# Editing a minibinder against a chelicerate PDZ domain-containing protein

This site posed a mixed chemical problem: a binder had to satisfy backbone polar groups along a hydrophobic groove, accommodate charges at its rim and cover a neighbouring patch of leucine and phenylalanine. The target was a PDZ domain-containing protein from Chelicerata, and the binder was an 83-residue, three-helix minibinder.

Target sequence: MEFPAARREPRKVVLAKGPTGLGFNIVGGEDGEGIFISFILAGAPADASGELRRGDQILSVNGVDLRHATHEQAAAALKGAGHTVTMVVQYRPDVALDRVVGGQPLSSRLWTFFH

Starting binder sequence: SEELTPEELIEELKELAKIMIKRRNRWLENNGKTENPKVVKIYKEEVKKLEELIKKLDKLEEKDGTLSELKEVGADIFELMLV

Here is the predicted structure of the unmutated complex.
Amino acid sequence: MEFPAARREPRKVVLAKGPTGLGFNIVGGEDGEGIFISFILAGAPADASGELRRGDQILSVNGVDLRHATHEQAAAALKGAGHTVTMVVQYRPDVALDRVVGGQPLSSRLWTFFH
Amino acid sequence: SEELTPEELIEELKELAKIMIKRRNRWLENNGKTENPKVVKIYKEEVKKLEELIKKLDKLEEKDGTLSELKEVGADIFELMLV
């Protein structure tokens, strides 16, 4: 399904961390291609907000630019953010998420096992 | 199920935990002296937790641990993976 161009514009999302964080996984950051949300845990703050989805690229966190960040840099920015996390995101439905992260094949069966 | 045997699940979980440790240590090596001390503390604690979880997996492998015990360790690893 194609999305209107306006739905692909960057948008600001403000989240409050729960006891175990925001509750999503990120992929990417291997070749400067960007950081993308690959999974959102049901019931966690990210899911409860209704403002994030699988396929969103994280452009920045609290003003820190993540467009060319490594995975570990992006994870550090998100985990090191305070209670209130301000993100700028852009929906990228055309990105093949399965191949962006050092696409770890060993984890596909593991992901299915837990999800 | 035909998915993963207990032995395969243990190896998959150990490999995941090792990758998570490697990424955190890489960040610590590259940024630990110039970045937020809060993140330094978080990553050092998470590496320690991941190392303990690998040891739990080794013990479960040794004693043929139950699927329920393996799922519990896996859930702890998975939680550390999320942001």

All structures and outcomes here were computed by a predictive model, not measured in an assay. Each variant was made from, and compared with, the best binder so far, called the parent sequence.

## Val83→Ile

Val83→Ile left predicted binding about the same. The binder's terminal valine had formed backbone hydrogen bonds with target Leu22 and Phe24, its side chain lying among Phe24, Ala75, Leu78 and Lys79. Isoleucine kept those bonds, added one to target Gly23 and reached Ile26, but both it and binder Leu80 gave up interactions with target Lys79. The gains and losses may have cancelled.

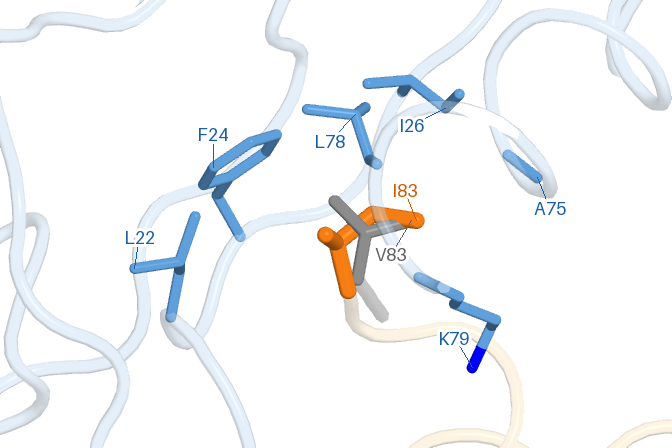
Val83→Ile, with the old side chain in gray, the new one in orange and target residues, including Phe24, Ile26 and Leu78, in blue. In every panel, a dashed line is a polar contact in that particular model; the description keeps to bonds found in a majority of the models.

## Glu8→Ile + Phe78→Ile

With Glu8→Ile + Phe78→Ile, the binder was predicted to bind about as well as before. Position 8, in helix 1, lost its salt bridge to target Arg109. Position 78, in helix 3, traded target Phe39, Trp111 and His115 for Leu106 and Phe114, so new hydrophobic contacts may have compensated.

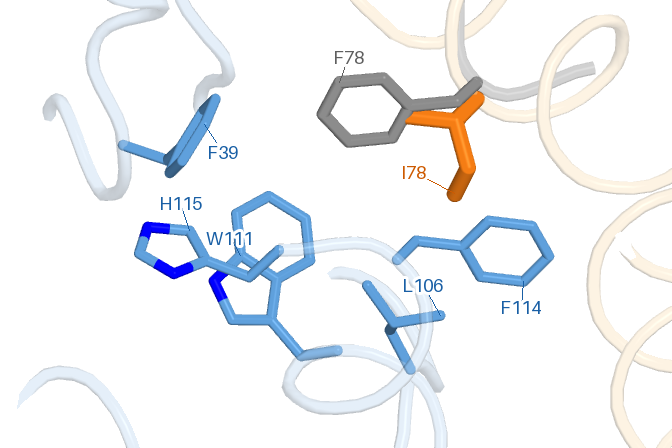
Phe78→Ile among target Phe39, Leu106, Trp111, Phe114 and His115.

## Val39→Ile + Leu82→Gln

Val39→Ile + Leu82→Gln was predicted to weaken binding. In helix 2, Ile39 stayed against target Ala76 and also reached Gly80. In the binder's tail, Leu82 had nestled against target Phe24, Asn25, Phe39 and Leu41 and made a backbone hydrogen bond to Lys79, whereas glutamine only grazed them. A polar amide probably suited this largely greasy surface poorly, although neither edit was tested alone.

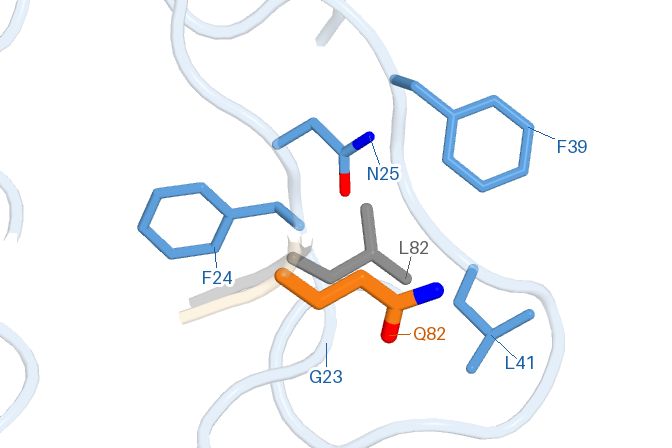
Leu82→Gln beside target Phe24, Asn25, Phe39 and Leu41.

## Glu15→Asp

Predicted binding was essentially unchanged by Glu15→Asp. Neither side chain at this helix 1 position had a lasting contact with the target, and the edit preserved the negative charge.

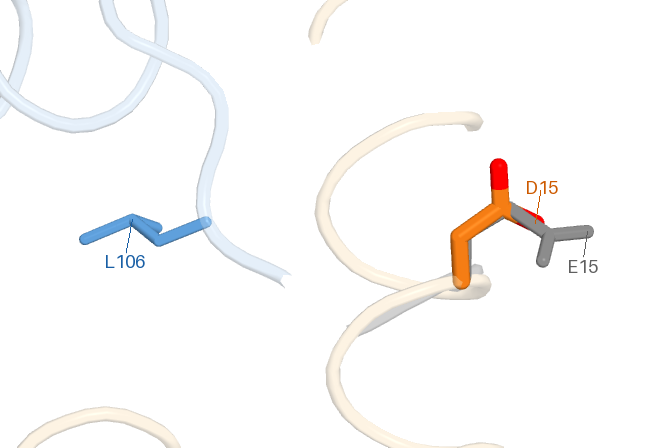
Glu15→Asp, shown with target Leu106.

## Glu79→Arg

The charge reversal Glu79→Arg made little difference to predicted binding. The helix 3 glutamate had rested against target Thr20, while arginine found no regular partner. That contact was apparently dispensable, or offset by new ones elsewhere, such as binder Ile42 with target Lys79.

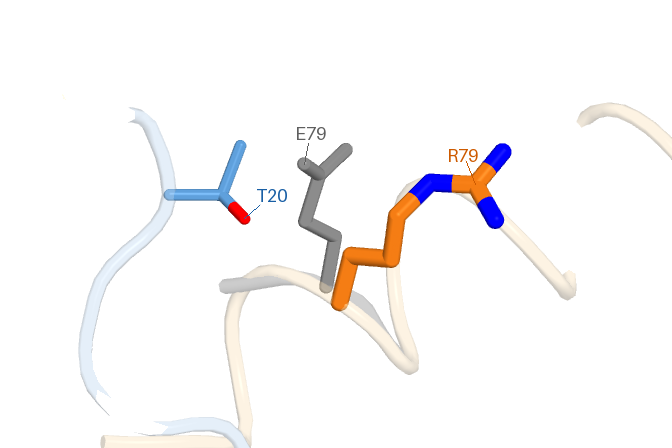
Glu79→Arg, shown with target Thr20.

## Leu13→Val + Val83→Trp

The Leu13→Val + Val83→Trp variant was expected to be a far weaker binder. Leu13, in helix 1, had covered target Leu110 and Phe114, and binder Val83 had occupied the groove's pocket. The variant could not be placed reliably on the target, so its contacts were unknown. Tryptophan may have been too bulky for the pocket, but shortening Leu13 could also have contributed.

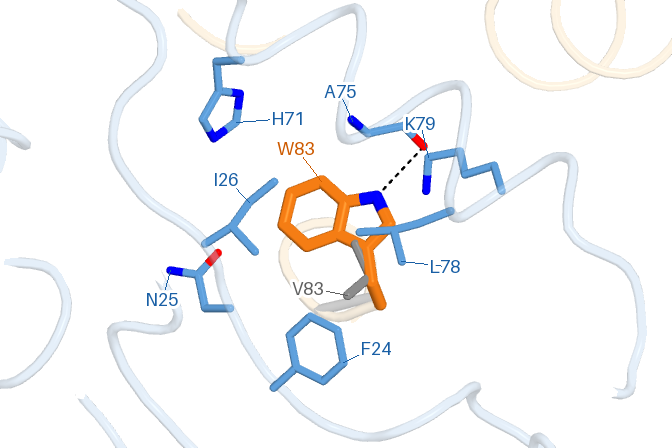
Val83→Trp with target residues including Phe24, Ile26, Ala75 and Leu78.

## Arg24→Asp

Arg24→Asp was predicted to leave binding much as it was. Arg24, in helix 1, had sat near the similarly charged target Lys79. Aspartate removed that pairing but formed no persistent contact of its own. Binder Val39 and Tyr43 also lost interactions with target Ala76, perhaps offsetting any electrostatic relief. The starting design remained the parent sequence.

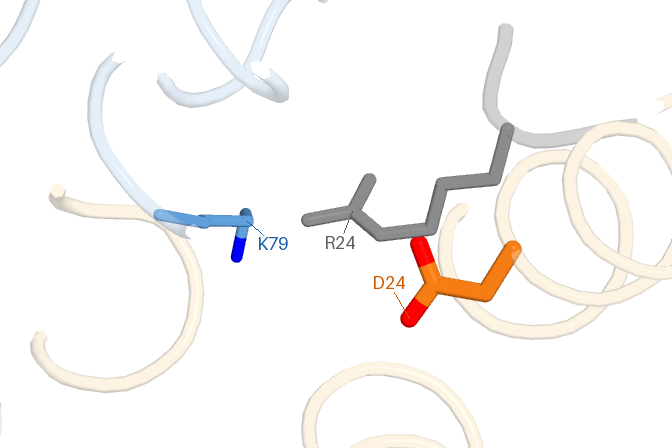
Arg24→Asp, shown with target Lys79.

## Glu2→Pro + Gly74→Ala

Predicted binding was stronger with Glu2→Pro + Gly74→Ala, and both edits were carried forward. Position 2, in the binder's opening loop, had no stable target contact in either form. Gly74, in helix 3, had only brushed target Phe114, whereas alanine set a methyl group against it. Binder Asn36 also gained a hydrogen bond to the backbone of target Gly80. Alanine could have filled a small gap and steadied its helix, but its contribution was not separated from the proline's.

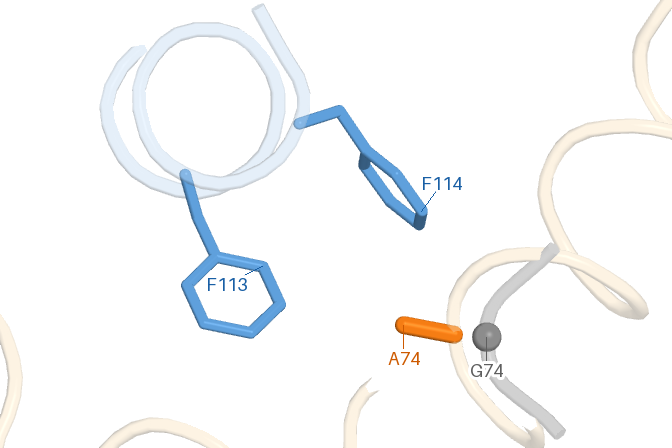
Gly74→Ala beside target Phe113 and Phe114.

## Glu12→Arg + Arg23→Asn

Glu12→Arg + Arg23→Asn, both in helix 1, was predicted to weaken binding greatly. Binder Arg23 had formed a salt bridge with target Glu30 and hydrogen bonds to His71 and the Gly102 backbone. The short, neutral asparagine lost them all and merely skimmed target Glu72. Binder Arg12 kept contact with target Leu110 and added Leu106, but brought positive charge to the neighbourhood of Arg109. Losing the polar network was a plausible cause, though the charge reversal may have shared the blame.

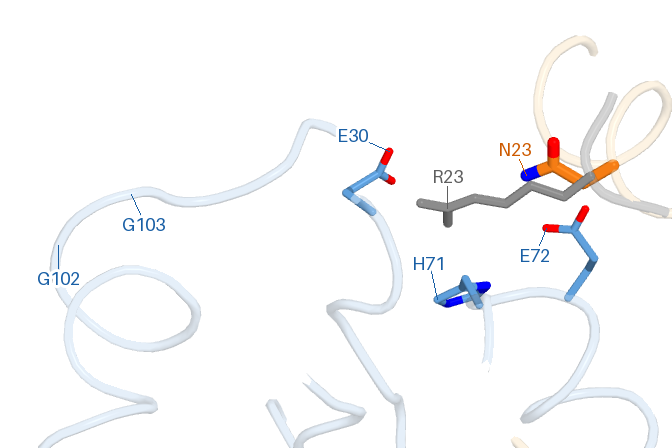
Arg23→Asn with target Glu30, His71, Glu72, Gly102 and Gly103.

## Tyr43→Phe

Tyr43→Phe was predicted to strengthen binding and joined the parent sequence. The helix 2 tyrosine had hydrogen-bonded to the backbone of target Glu72 and Ala76 and leaned on Ala76 and Lys79. Phenylalanine instead lay against target Ala75 and Ala76, while binder Ile42 picked up the contact with target Lys79. Burying a hydroxyl costs it its bonds to water, so a plain ring may have suited this alanine surface better.

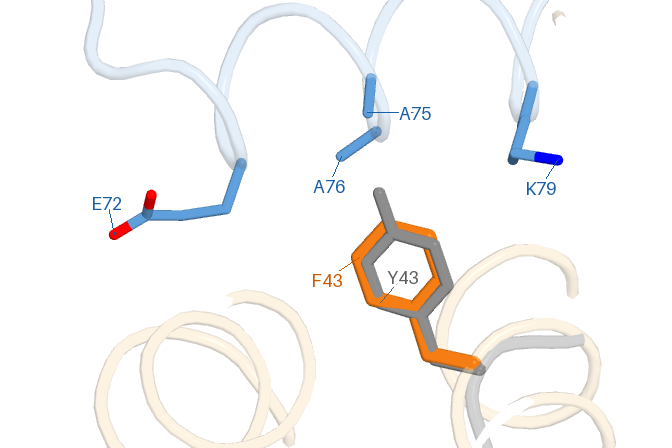
Tyr43→Phe beside target Glu72, Ala75, Ala76 and Lys79.

## Trp27→Phe

The Trp27→Phe variant was predicted to bind worse. Either ring at this helix 1 position touched target Glu72, Gln73 and Ala76. With the smaller one, however, binder Arg23 lost its packing against target His71 and its bond to Gly102, and binder Phe43 lost target Ala75. The broad indole may have helped position its neighbours.

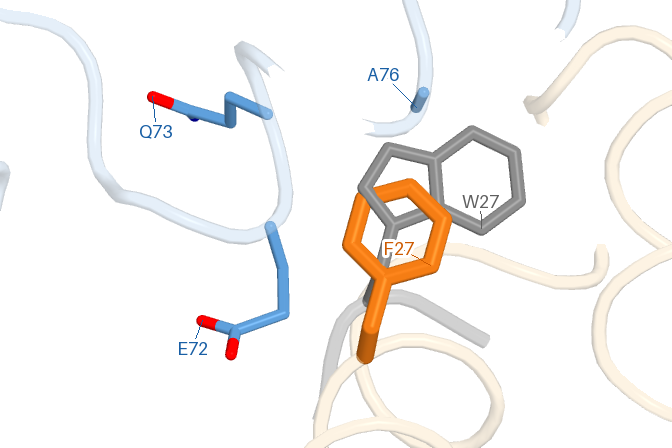
Trp27→Phe beside target Glu72, Gln73 and Ala76.

## Leu67→His

Leu67→His had no clear effect on predicted binding. The helix 3 leucine had rested on target Phe113, which histidine scarcely reached. Binder Ala74 gained contact with that same residue, possibly making up the difference.

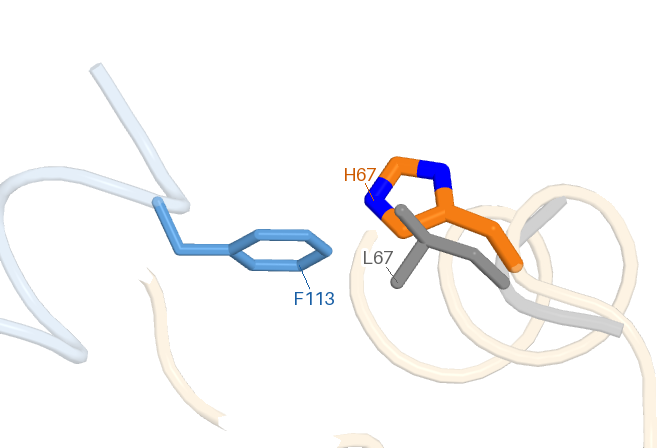
Leu67→His, shown with target Phe113.

## Val83→Ile on the updated parent sequence

Tried again, Val83→Ile was predicted to bind about as well as the parent sequence. The terminal isoleucine once more gained target Ile26 and a backbone bond to Gly23 while losing Lys79. The pocket seemed to accept an extra carbon without rewarding it.

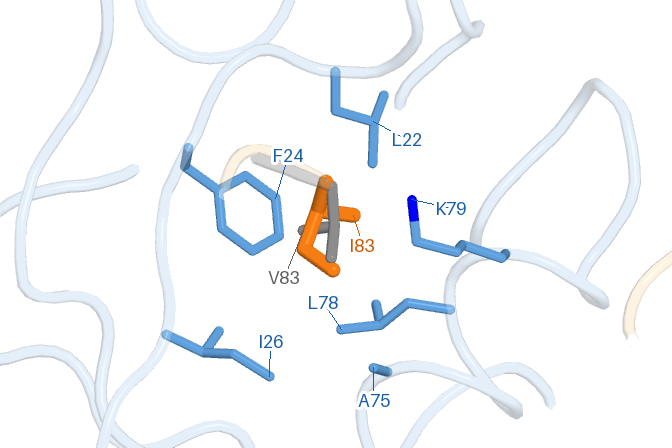
Val83→Ile among target Leu22, Phe24, Ile26, Ala75, Leu78 and Lys79.

## Val39→Ile + Val83→Ile

Predicted binding was weaker with Val39→Ile + Val83→Ile. Binder Ile83 still occupied the pocket, and Ile39 touched target Gly80 as well as Ala76. Nearby in helix 2, Lys38 lost its hydrogen bond to the backbone of target Ala81, and binder Ile42 came away from target Lys79. Because Val83→Ile alone had been neutral, the likely problem was extra bulk at position 39, by itself or in this combination.

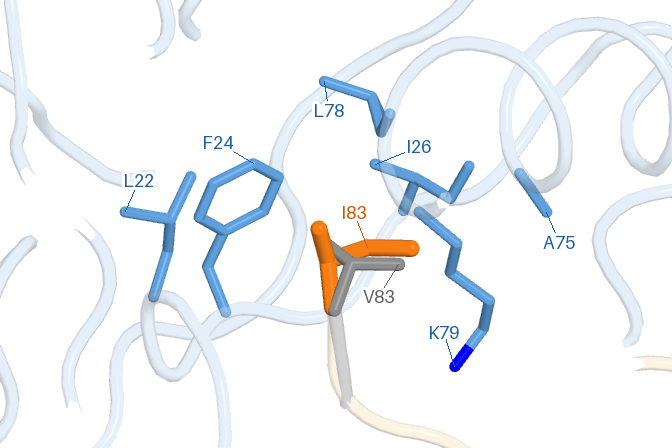
Val83→Ile with target residues including Phe24, Ile26, Leu78 and Lys79.

## Glu12→Asp

Glu12→Asp was expected to give a comparable binder. This helix 1 position exchanged a hydrogen bond to target Ser107 for a salt bridge with Arg109 and contact with Leu110. The shorter acid apparently found partners of similar value.

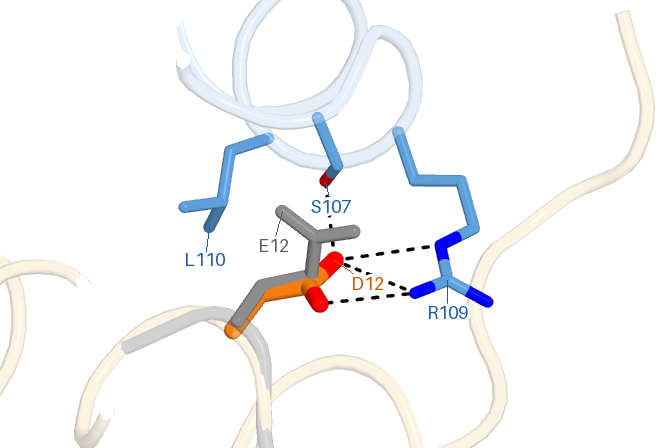
Glu12→Asp beside target Ser107, Arg109 and Leu110.

## Leu80→Ser

With Leu80→Ser, predicted binding was much weaker. Both residues, near the end of helix 3, made only glancing contact with target Lys79, and binder Arg23 lost its bond to target Gly102. These contacts did not explain so large an effect. Leucine may have supported the binder's own fold just ahead of the tail.

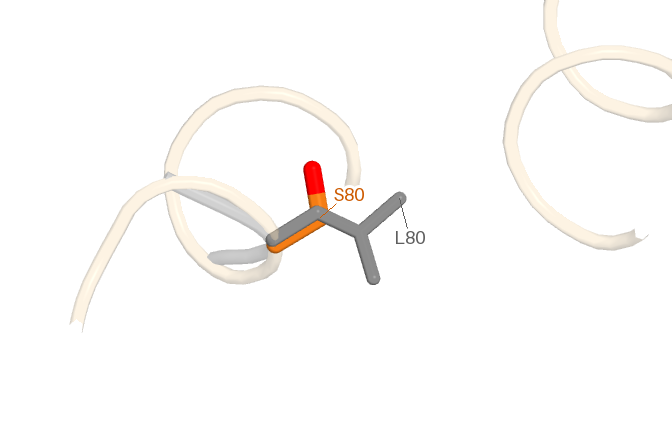
Leu80→Ser, with no target residue near enough to be drawn.

## Phe78→Ile + Leu80→Pro

Phe78→Ile + Leu80→Pro was expected to make a weaker binder. Position 78 kept target Phe114 but lost Phe39, while binder Pro80 gained a backbone hydrogen bond to target Lys79. Proline may have distorted the end of helix 3 or removed support that leucine supplied. Phe78→Ile had been tolerated in an earlier pair, but neither edit was isolated.

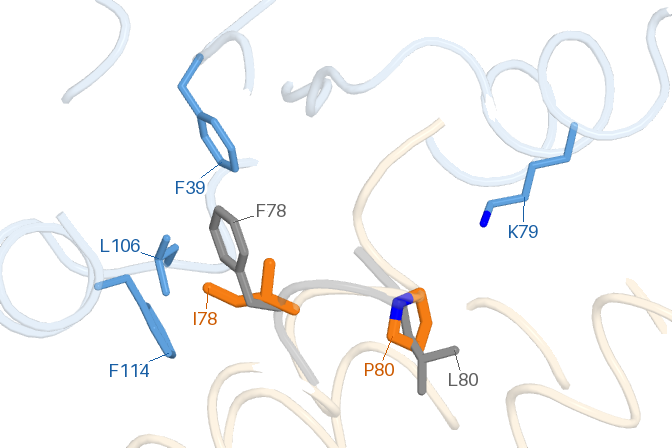
Phe78→Ile + Leu80→Pro with target Phe39, Lys79, Leu106 and Phe114.

## Lys71→Arg

Predicted binding held level after Lys71→Arg. Both helix 3 side chains lay against target Phe113, and arginine added a hydrogen bond to its backbone. That bond may have offered little over bonding to water.

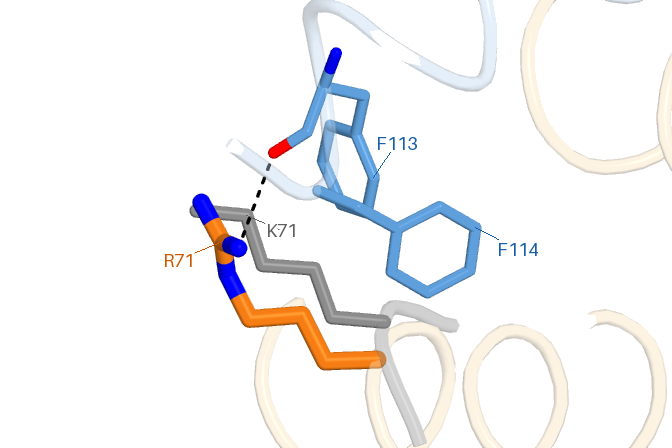
Lys71→Arg beside target Phe113 and Phe114.

## Phe43→Leu

The Phe43→Leu variant was predicted to bind worse. Leucine left target Ala75 and Ala76 for Lys79. Binder Ile42 and Leu82 lost their interactions with that lysine, and binder Lys38 lost its bond to target Ala81. Hydrophobicity alone seemed insufficient at this helix 2 position, where a ring's reach and flatness probably mattered.

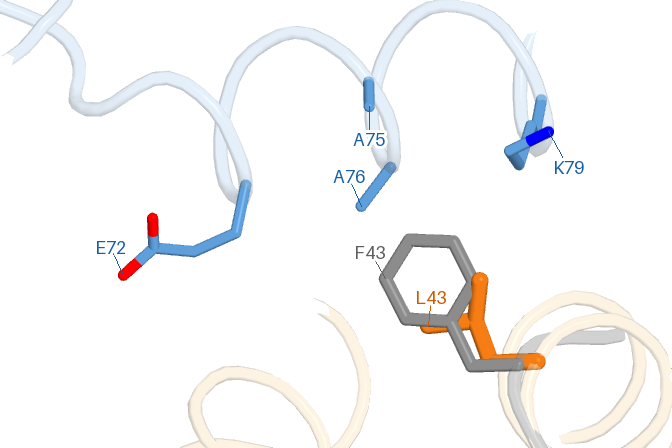
Phe43→Leu with target Glu72, Ala75, Ala76 and Lys79.

## The final design

The best design carried Glu2→Pro + Tyr43→Phe + Gly74→Ala and was predicted to bind far better than the starting design, with a confidently modelled interface.

Final binder sequence: SPELTPEELIEELKELAKIMIKRRNRWLENNGKTENPKVVKIFKEEVKKLEELIKKLDKLEEKDGTLSELKEVAADIFELMLV

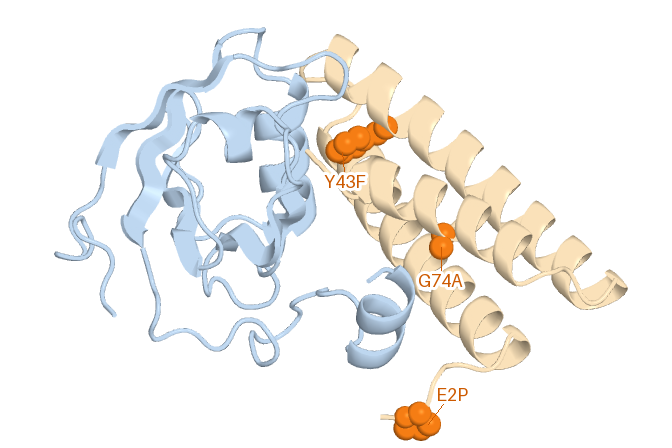
The whole final complex, with the target in pale blue, the binder in pale orange and side chains that differ from the start as orange spheres.

## What this target wants from a binder

The predictions favored a hydrophobic tail in the groove. Valine or isoleucine at binder position 83 filled the pocket while bonding to the backbone of target Leu22 and Phe24, and binder Leu82 covered target Phe39 and Leu41. Leucine was also preferred at position 80, despite little direct contact.

Around target Ala76, the favored binder had tryptophan at 27, valine at 39 and phenylalanine at 43, flanked by salt bridges from its Arg23, Arg26 and Glu46 to target Glu30, Glu72 and Lys79, respectively. Binder Leu9, Leu13, Ala74 and Phe78 covered the patch of target Leu110, Phe113 and Phe114, although Ala74 was tested only together with Pro2. Single edits at binder positions 15, 24, 67, 71 and 79 mattered little, and either acid served at 12.

The predictions argued against a smaller ring at 27, tyrosine or leucine in place of Phe43, and serine at 80. On the less certain evidence of paired edits, they also disfavored tryptophan at 83, glutamine at 82, proline at 80, isoleucine at 39, asparagine at 23, valine at 13 and arginine at 12.